# A minibinder against a carboxymuconolactone decarboxylase-like protein

The binder covered a patch of helices and loops on its target, a carboxymuconolactone decarboxylase-like domain-containing protein. Two helix ends, each running into a loop, made up most of this surface, which mixed alanines and prolines with charged side chains and exposed backbone.

Target sequence: MPTVSPPAEPEADPRVKAVFDDIRATRGSDFINNFWLYLAFDADLLVATWAEVKAVMAAPSALDPKVKEMIYAAVSAANGCDYCVHSHLAAARAKGMSQAEQADLFRVMALAGKTNHLANAIRPPVDAAFVQGVETRGERDR

Starting 93-residue minibinder: GDLTEDEALAAMVDQARERGASEGSVDYMKKRFRKVMRKGGKKQLRWAAKMFEDALRESGFEAFADVAKVLRKAARKSNKKDKDEDDFDDFFT

Backbone model:
Amino acid sequence: MPTVSPPAEPEADPRVKAVFDDIRATRGSDFINNFWLYLAFDADLLVATWAEVKAVMAAPSALDPKVKEMIYAAVSAANGCDYCVHSHLAAARAKGMSQAEQADLFRVMALAGKTNHLANAIRPPVDAAFVQGVETRGERDR
Amino acid sequence: GDLTEDEALAAMVDQARERGASEGSVDYMKKRFRKVMRKGGKKQLRWAAKMFEDALRESGFEAFADVAKVLRKAARKSNKKDKDEDDFDDFFT
């Protein structure tokens, strides 16, 4: 059961209509998925959230769009958001993720889950070599 | 005149690379632009043009202006019906 109801006529609010029109233009489709339909219960939250998603996911950037969707799906899985896993795997596939790449993504996610649990239990100190700007000169003064 | 489709695309590609966009990001933009120019009706062409105009405002990529002009010119001249959005479905969160 959803915890909010979407507006019956969401696009009667001009702010919601502007966001939905921009989603359609950005995606090239009339389809507005349930996340955005339900988030329209609060137009201010809808406007702010779409602006951030568009800026990160739709603009040209240093990471490939496929890679960004795969990262998003992995974070979503770690956070336990089933809806987000489904939506971002679909977006990754639309952006060229192969079945083999999806399998590798899942292998990396599973391994990270295991090693993160071990590291959290062991609590190793962070090696100086991993930290930018920290000199590791303690190794023999060379 | 205006830039040709190929000239506008090349300028966009060159500027995106200069600004640090990855090859996958560039390829994705090229594919969307080419697909909409080949198959898009008025609505799809206007949507793509808006996307590039908004990207210009956000990033300052001046070459996006030329790409958007090409798309809007094509939209004014198109007599194609917009296809089912599944042909252009680029799922997004």

All structures and binding changes here were computed, not measured. Each candidate was made from, and compared with, the working design, meaning the best so far.

## W47L and F92V

Binder Trp47, in helix 3, lay against target Arg24, Ala25 and the Gly28–Asp30 loop, while Phe92, in the binder's tail, touched target Arg27. Relative to the starting design, the swaps were predicted to disfavor complex formation and were dropped. No reliable pose emerged. Lost aromatic surface was a plausible cause, though neither swap was isolated.

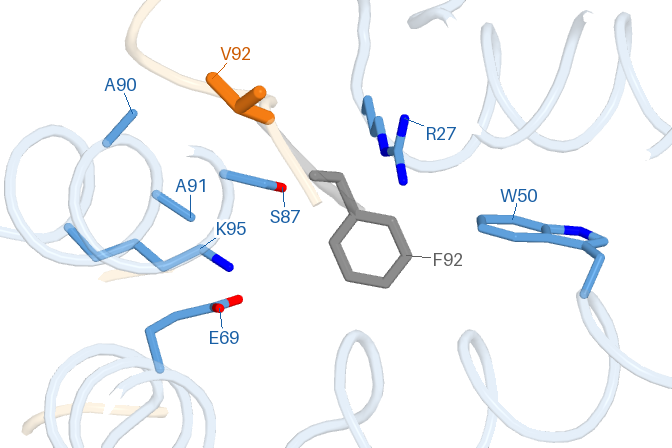
F92V near target Arg27, Ser87 and Ala91, with the old side chain gray, the new orange and target residues blue. Dashes in these pictures mark polar contacts in a single prediction; the text follows the consensus of the predictions, so the two can differ.

## S59Y

Binder Ser59, in helix 3, had no steady partner on the target. With tyrosine there, the binder was expected to bind far more strongly, and this became the working design. The ring rested on target Ala55 and Ala59, probably covering nonpolar surface beyond serine's reach. Binder Thr93 meanwhile lost contacts.

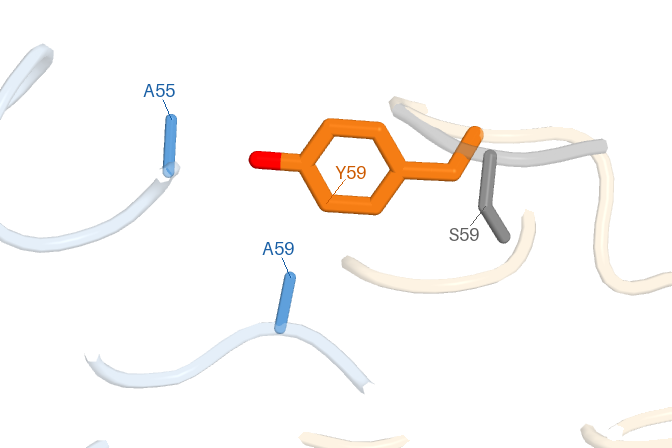
S59Y with target Ala55 and Ala59.

## K43R

Binder Lys43, in helix 3, formed a salt bridge with target Asp30. Predicted affinity for the arginine candidate stayed about the same, and lysine remained. Arginine made the same bridge, suggesting that either positive group served.

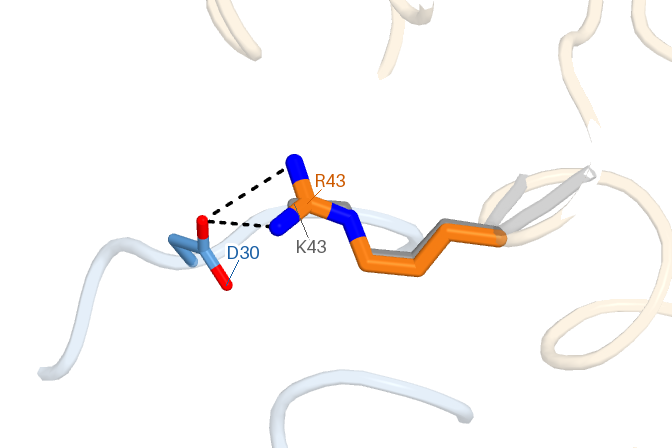
K43R with target Asp30.

## W47H

Histidine replaced binder Trp47, which spanned target Arg24, Ala25 and the adjoining loop. In comparison to the working design, the candidate showed a large loss of predicted affinity and was set aside. It could not be placed confidently, perhaps because the smaller, more polar ring covered too little surface.

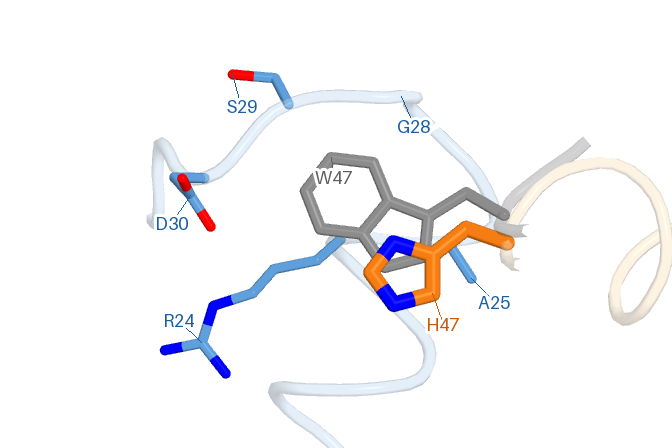
W47H laid onto the earlier pose, with target Arg24, Ala25 and Gly28–Asp30.

## W47Y

Tyrosine was next substituted for binder Trp47 over the same helix end and loop. The computed effect was strongly unfavorable, so tryptophan stayed. Tyrosine still touched target Arg24 and Ala25 and hydrogen-bonded to Asp30, but no longer covered Gly28 or Ser29. The bond apparently could not make up for the broad indole face.

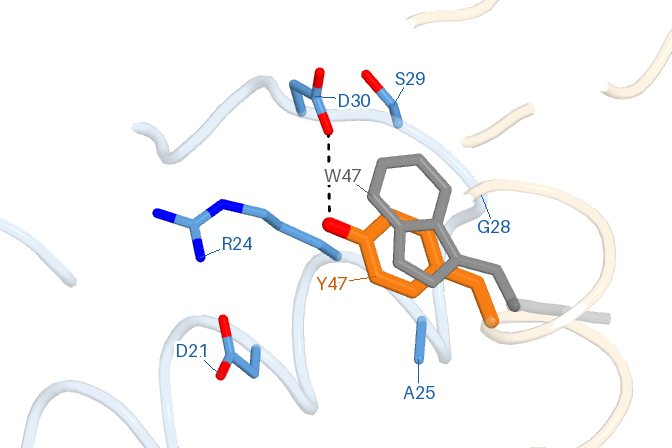
W47Y with target Arg24, Ala25 and Gly28–Asp30.

## A21G and F92A

Binder loop residue Ala21 grazed target Pro60, Ser61 and Ala62, and binder Phe92 now lay on target Ser87 and Ala91. Modelling estimated that the swaps greatly diminished binding, and both were discarded. The glycine only brushed target Ser61, and the alanine target Arg27, Asn33 and Ser87. A looser loop, a missing ring or both could have been responsible.

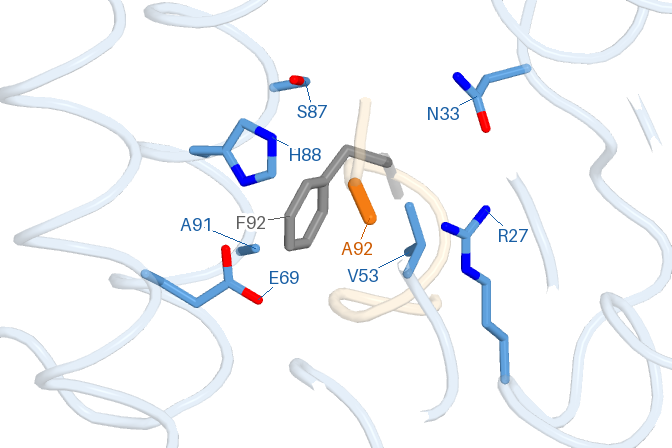
F92A with target Arg27, Asn33, Ser87 and Ala91.

## S22H and D54E

Binder loop residue Ser22 hydrogen-bonded to target Ser61 and Asp64 and nestled against Ala62 and Leu63. Binder Asp54, in helix 3, paired with target Lys54 near the like charge of target Asp22. Relative to the working design, the candidate was predicted to strongly disfavor the complex and was not kept. Its pose was uncertain, but histidine may have been too bulky for serine's niche.

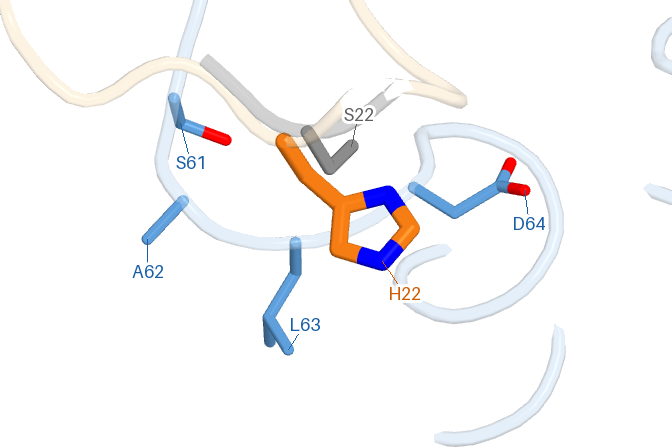
S22H with target Ser61–Asp64.

## A21L and G24N

Binder Ala21 skimmed target Pro60–Ala62, and binder Gly24, in helix 2, hydrogen-bonded through its backbone to target Asp64. With both swaps, the binder was expected to bind far less strongly, so neither was retained. No dependable pose was found. Either larger side chain might have obstructed this close backbone approach.

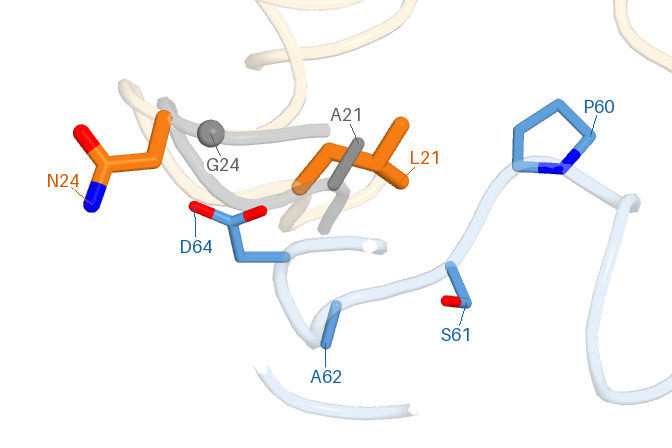
A21L and G24N with target Pro60, Ser61, Ala62 and Asp64.

## M51Y

Binder Met51, in helix 3, made only glancing contact with target Ala25 and Thr26. Predicted affinity for the tyrosine candidate was essentially unchanged, and methionine stayed. Tyrosine lay against target Thr26 and Ala58 and hydrogen-bonded to the latter's backbone, so the contacts did not explain the absence of a gain.

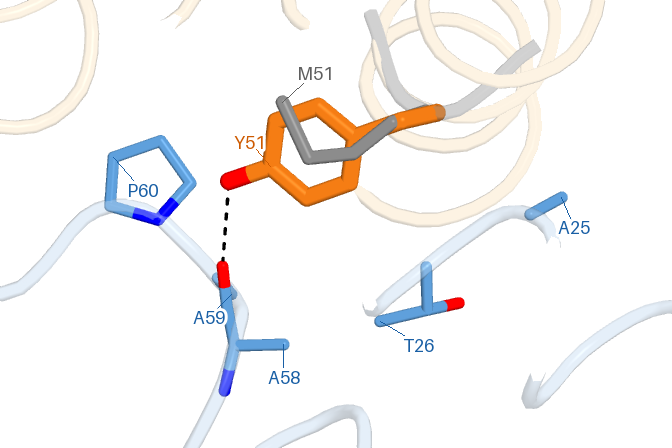
M51Y with target Ala25, Thr26 and Ala58.

## S22W and F91Q

Binder Ser22 held the target's Ser61–Asp64 loop, whereas binder Phe91 by now had no steady contact. Compared with the working design, the candidate showed a large loss of modelled affinity and was rejected. Tryptophan touched only target Pro60, and glutamine found no partner. New backbone bonds formed to target Ser61 and Ala62, but those from binder positions 22 and 24 to target Asp64 vanished, as did some helix 3 packing. The bulky ring probably shifted the loop's fit.

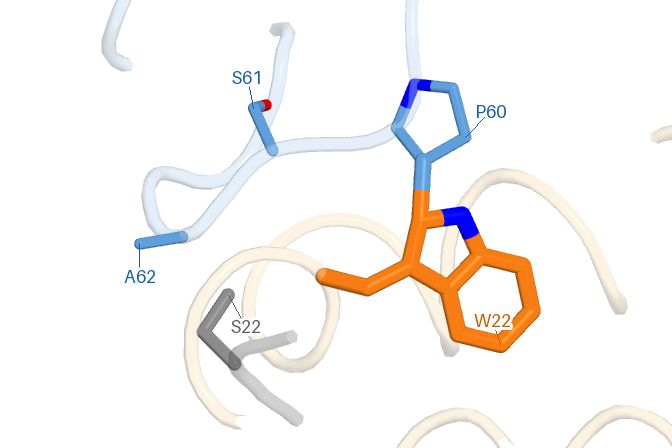
S22W with target Pro60–Ala62, the old binder laid onto the new pose.

## S25M and Y28E

In binder helix 2, Ser25 hydrogen-bonded to the backbone of target Ser61, and Tyr28 leaned on target Pro65 and Lys95. The predicted effect of the pair was strongly unfavorable, and it was dropped. Placement was uncertain, and losing either the serine hydroxyl or the aromatic ring could have mattered.

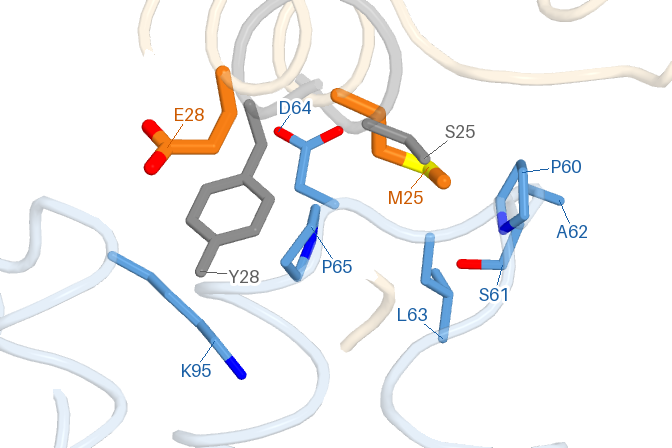
S25M and Y28E laid onto the earlier pose, with target Ser61, Pro65 and Lys95.

## A55F and E58D

Neither Ala55 nor Glu58, in binder helix 3, touched the target consistently. Modelling estimated that the swaps boosted binding, and both entered the working design. Binder Phe55 covered target Ala58, Ala59 and Pro60, while binder Asp58 remained unengaged. Binder Met51 also settled on target Thr26, and binder Tyr59 bonded to the backbone of target Ala55. Nonpolar packing was a likely contributor, though the swaps were not separated.

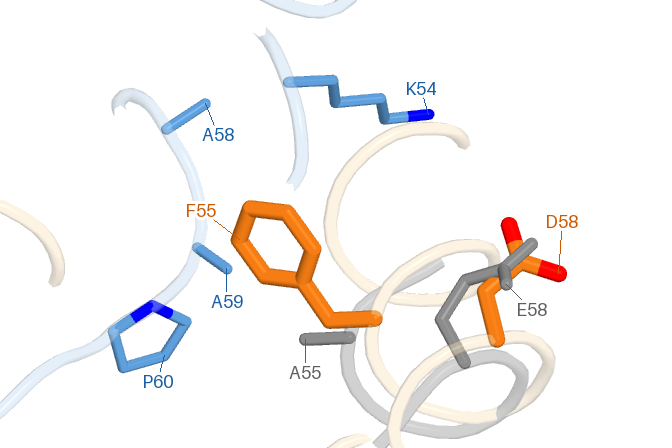
A55F and E58D with target Lys54 and Ala58–Pro60.

## E85D

Binder loop residue Glu85, initially beside target Ser29 and Asp30, now lacked a steady contact. Relative to the working design, aspartate was predicted to leave complex formation about the same and was not adopted. It too found no partner, which probably explained the indifference.

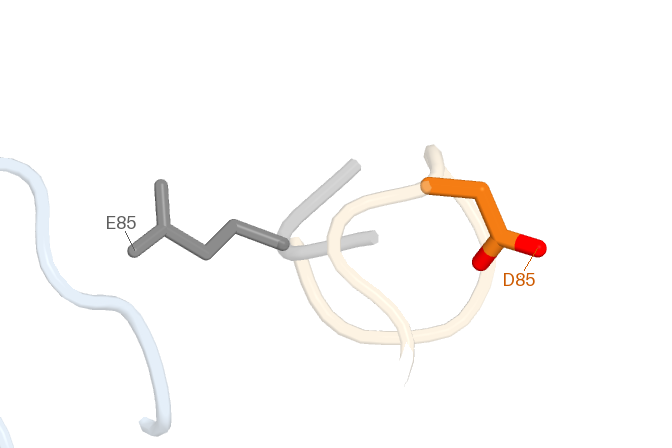
E85D, the old binder laid onto the new pose, with no target residue near enough to draw.

## F55W and E85Q

Binder Phe55 sat on target Ala58–Pro60, while binder Glu85 remained free. With these swaps, the binder was expected to bind less strongly, so the working design stood. Tryptophan additionally reached target Lys54, and glutamine brushed target Ser29 and Asp30. However, binder Met51 lost target Thr26, and binder Tyr59 lost target Ala55, suggesting that the larger ring displaced its neighbors.

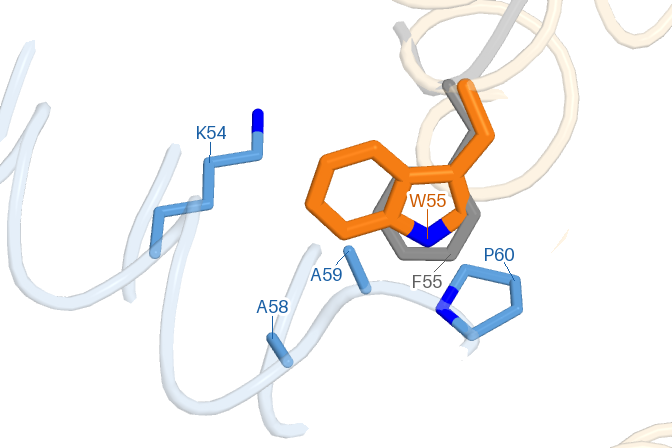
F55W with target Lys54 and Ala58–Pro60.

## K50T and D54N

In helix 3, binder Lys50 touched target Ala25 and formed a salt bridge with target Asp22, but lay near target Lys54. Binder Asp54 mirrored it, pairing with that lysine near that aspartate. Predicted affinity for the candidate went up, and both swaps were carried forward. Threonine kept the contact with target Ala25, and asparagine hydrogen-bonded to target Asp22. Relief of repulsion may have outweighed the lost salt bridges, although contacts also shifted elsewhere.

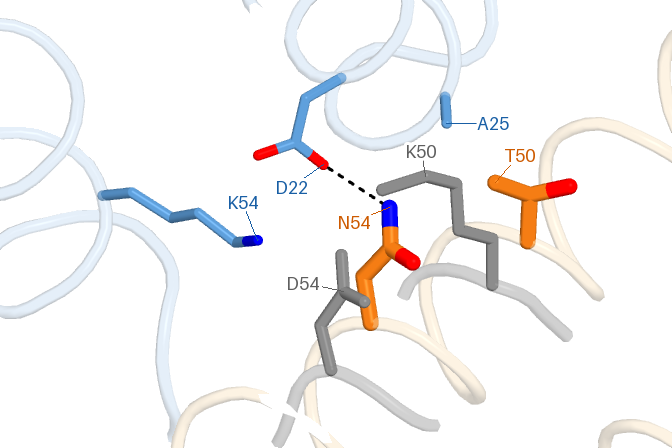
K50T and D54N with target Asp22, Ala25 and Lys54.

## F55Y

Binder Phe55 now rested on target Lys54, Ala58 and Ala59. In comparison to the working design, the tyrosine candidate showed a loss of predicted affinity and was not kept. It touched target Lys54 and Pro60 and bonded to the Ala58 backbone, but gave up packing against the alanines. Accommodating the hydroxyl may have moved the ring off that nonpolar surface.

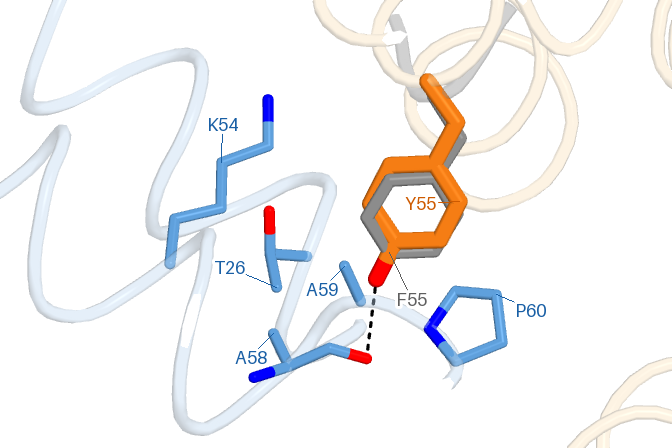
F55Y with target Lys54 and Ala58–Pro60.

## What the target wants from a binder

The best design carried K50T, D54N, A55F, E58D and S59Y. It was predicted to bind far better than the start, with a confidently modelled interface.

Final sequence: GDLTEDEALAAMVDQARERGASEGSVDYMKKRFRKVMRKGGKKQLRWAATMFENFLRDYGFEAFADVAKVLRKAARKSNKKDKDEDDFDDFFT

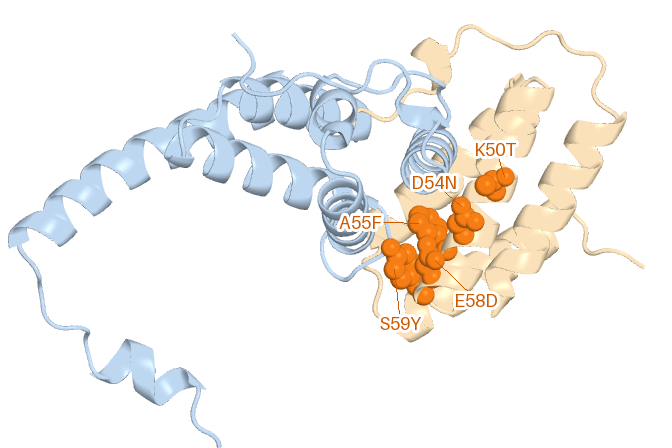
The final complex, target pale blue and binder pale orange, with side chains that differ from the start as orange spheres.

The predictions favored aromatic rings of well-matched size along binder helix 3: Trp47 over the target's Arg24–Asp30 stretch, with Phe55 and Tyr59 on the alanine-rich patch before target Pro60. They preferred neutral Thr50 and Asn54, tested together, where the target offered neighboring opposite charges. Against the target's Pro60–Pro65 segment, they favored keeping the binder's small Ala21, Ser22, Gly24 and Ser25 and aromatic Tyr28, although that evidence came entirely from paired swaps.

The predictions argued against smaller side chains at binder position 47, a hydroxyl or possibly a larger ring at 55, and bulk around 22. Conservative swaps at 43 and 85, and tyrosine at 51, brought no predicted benefit.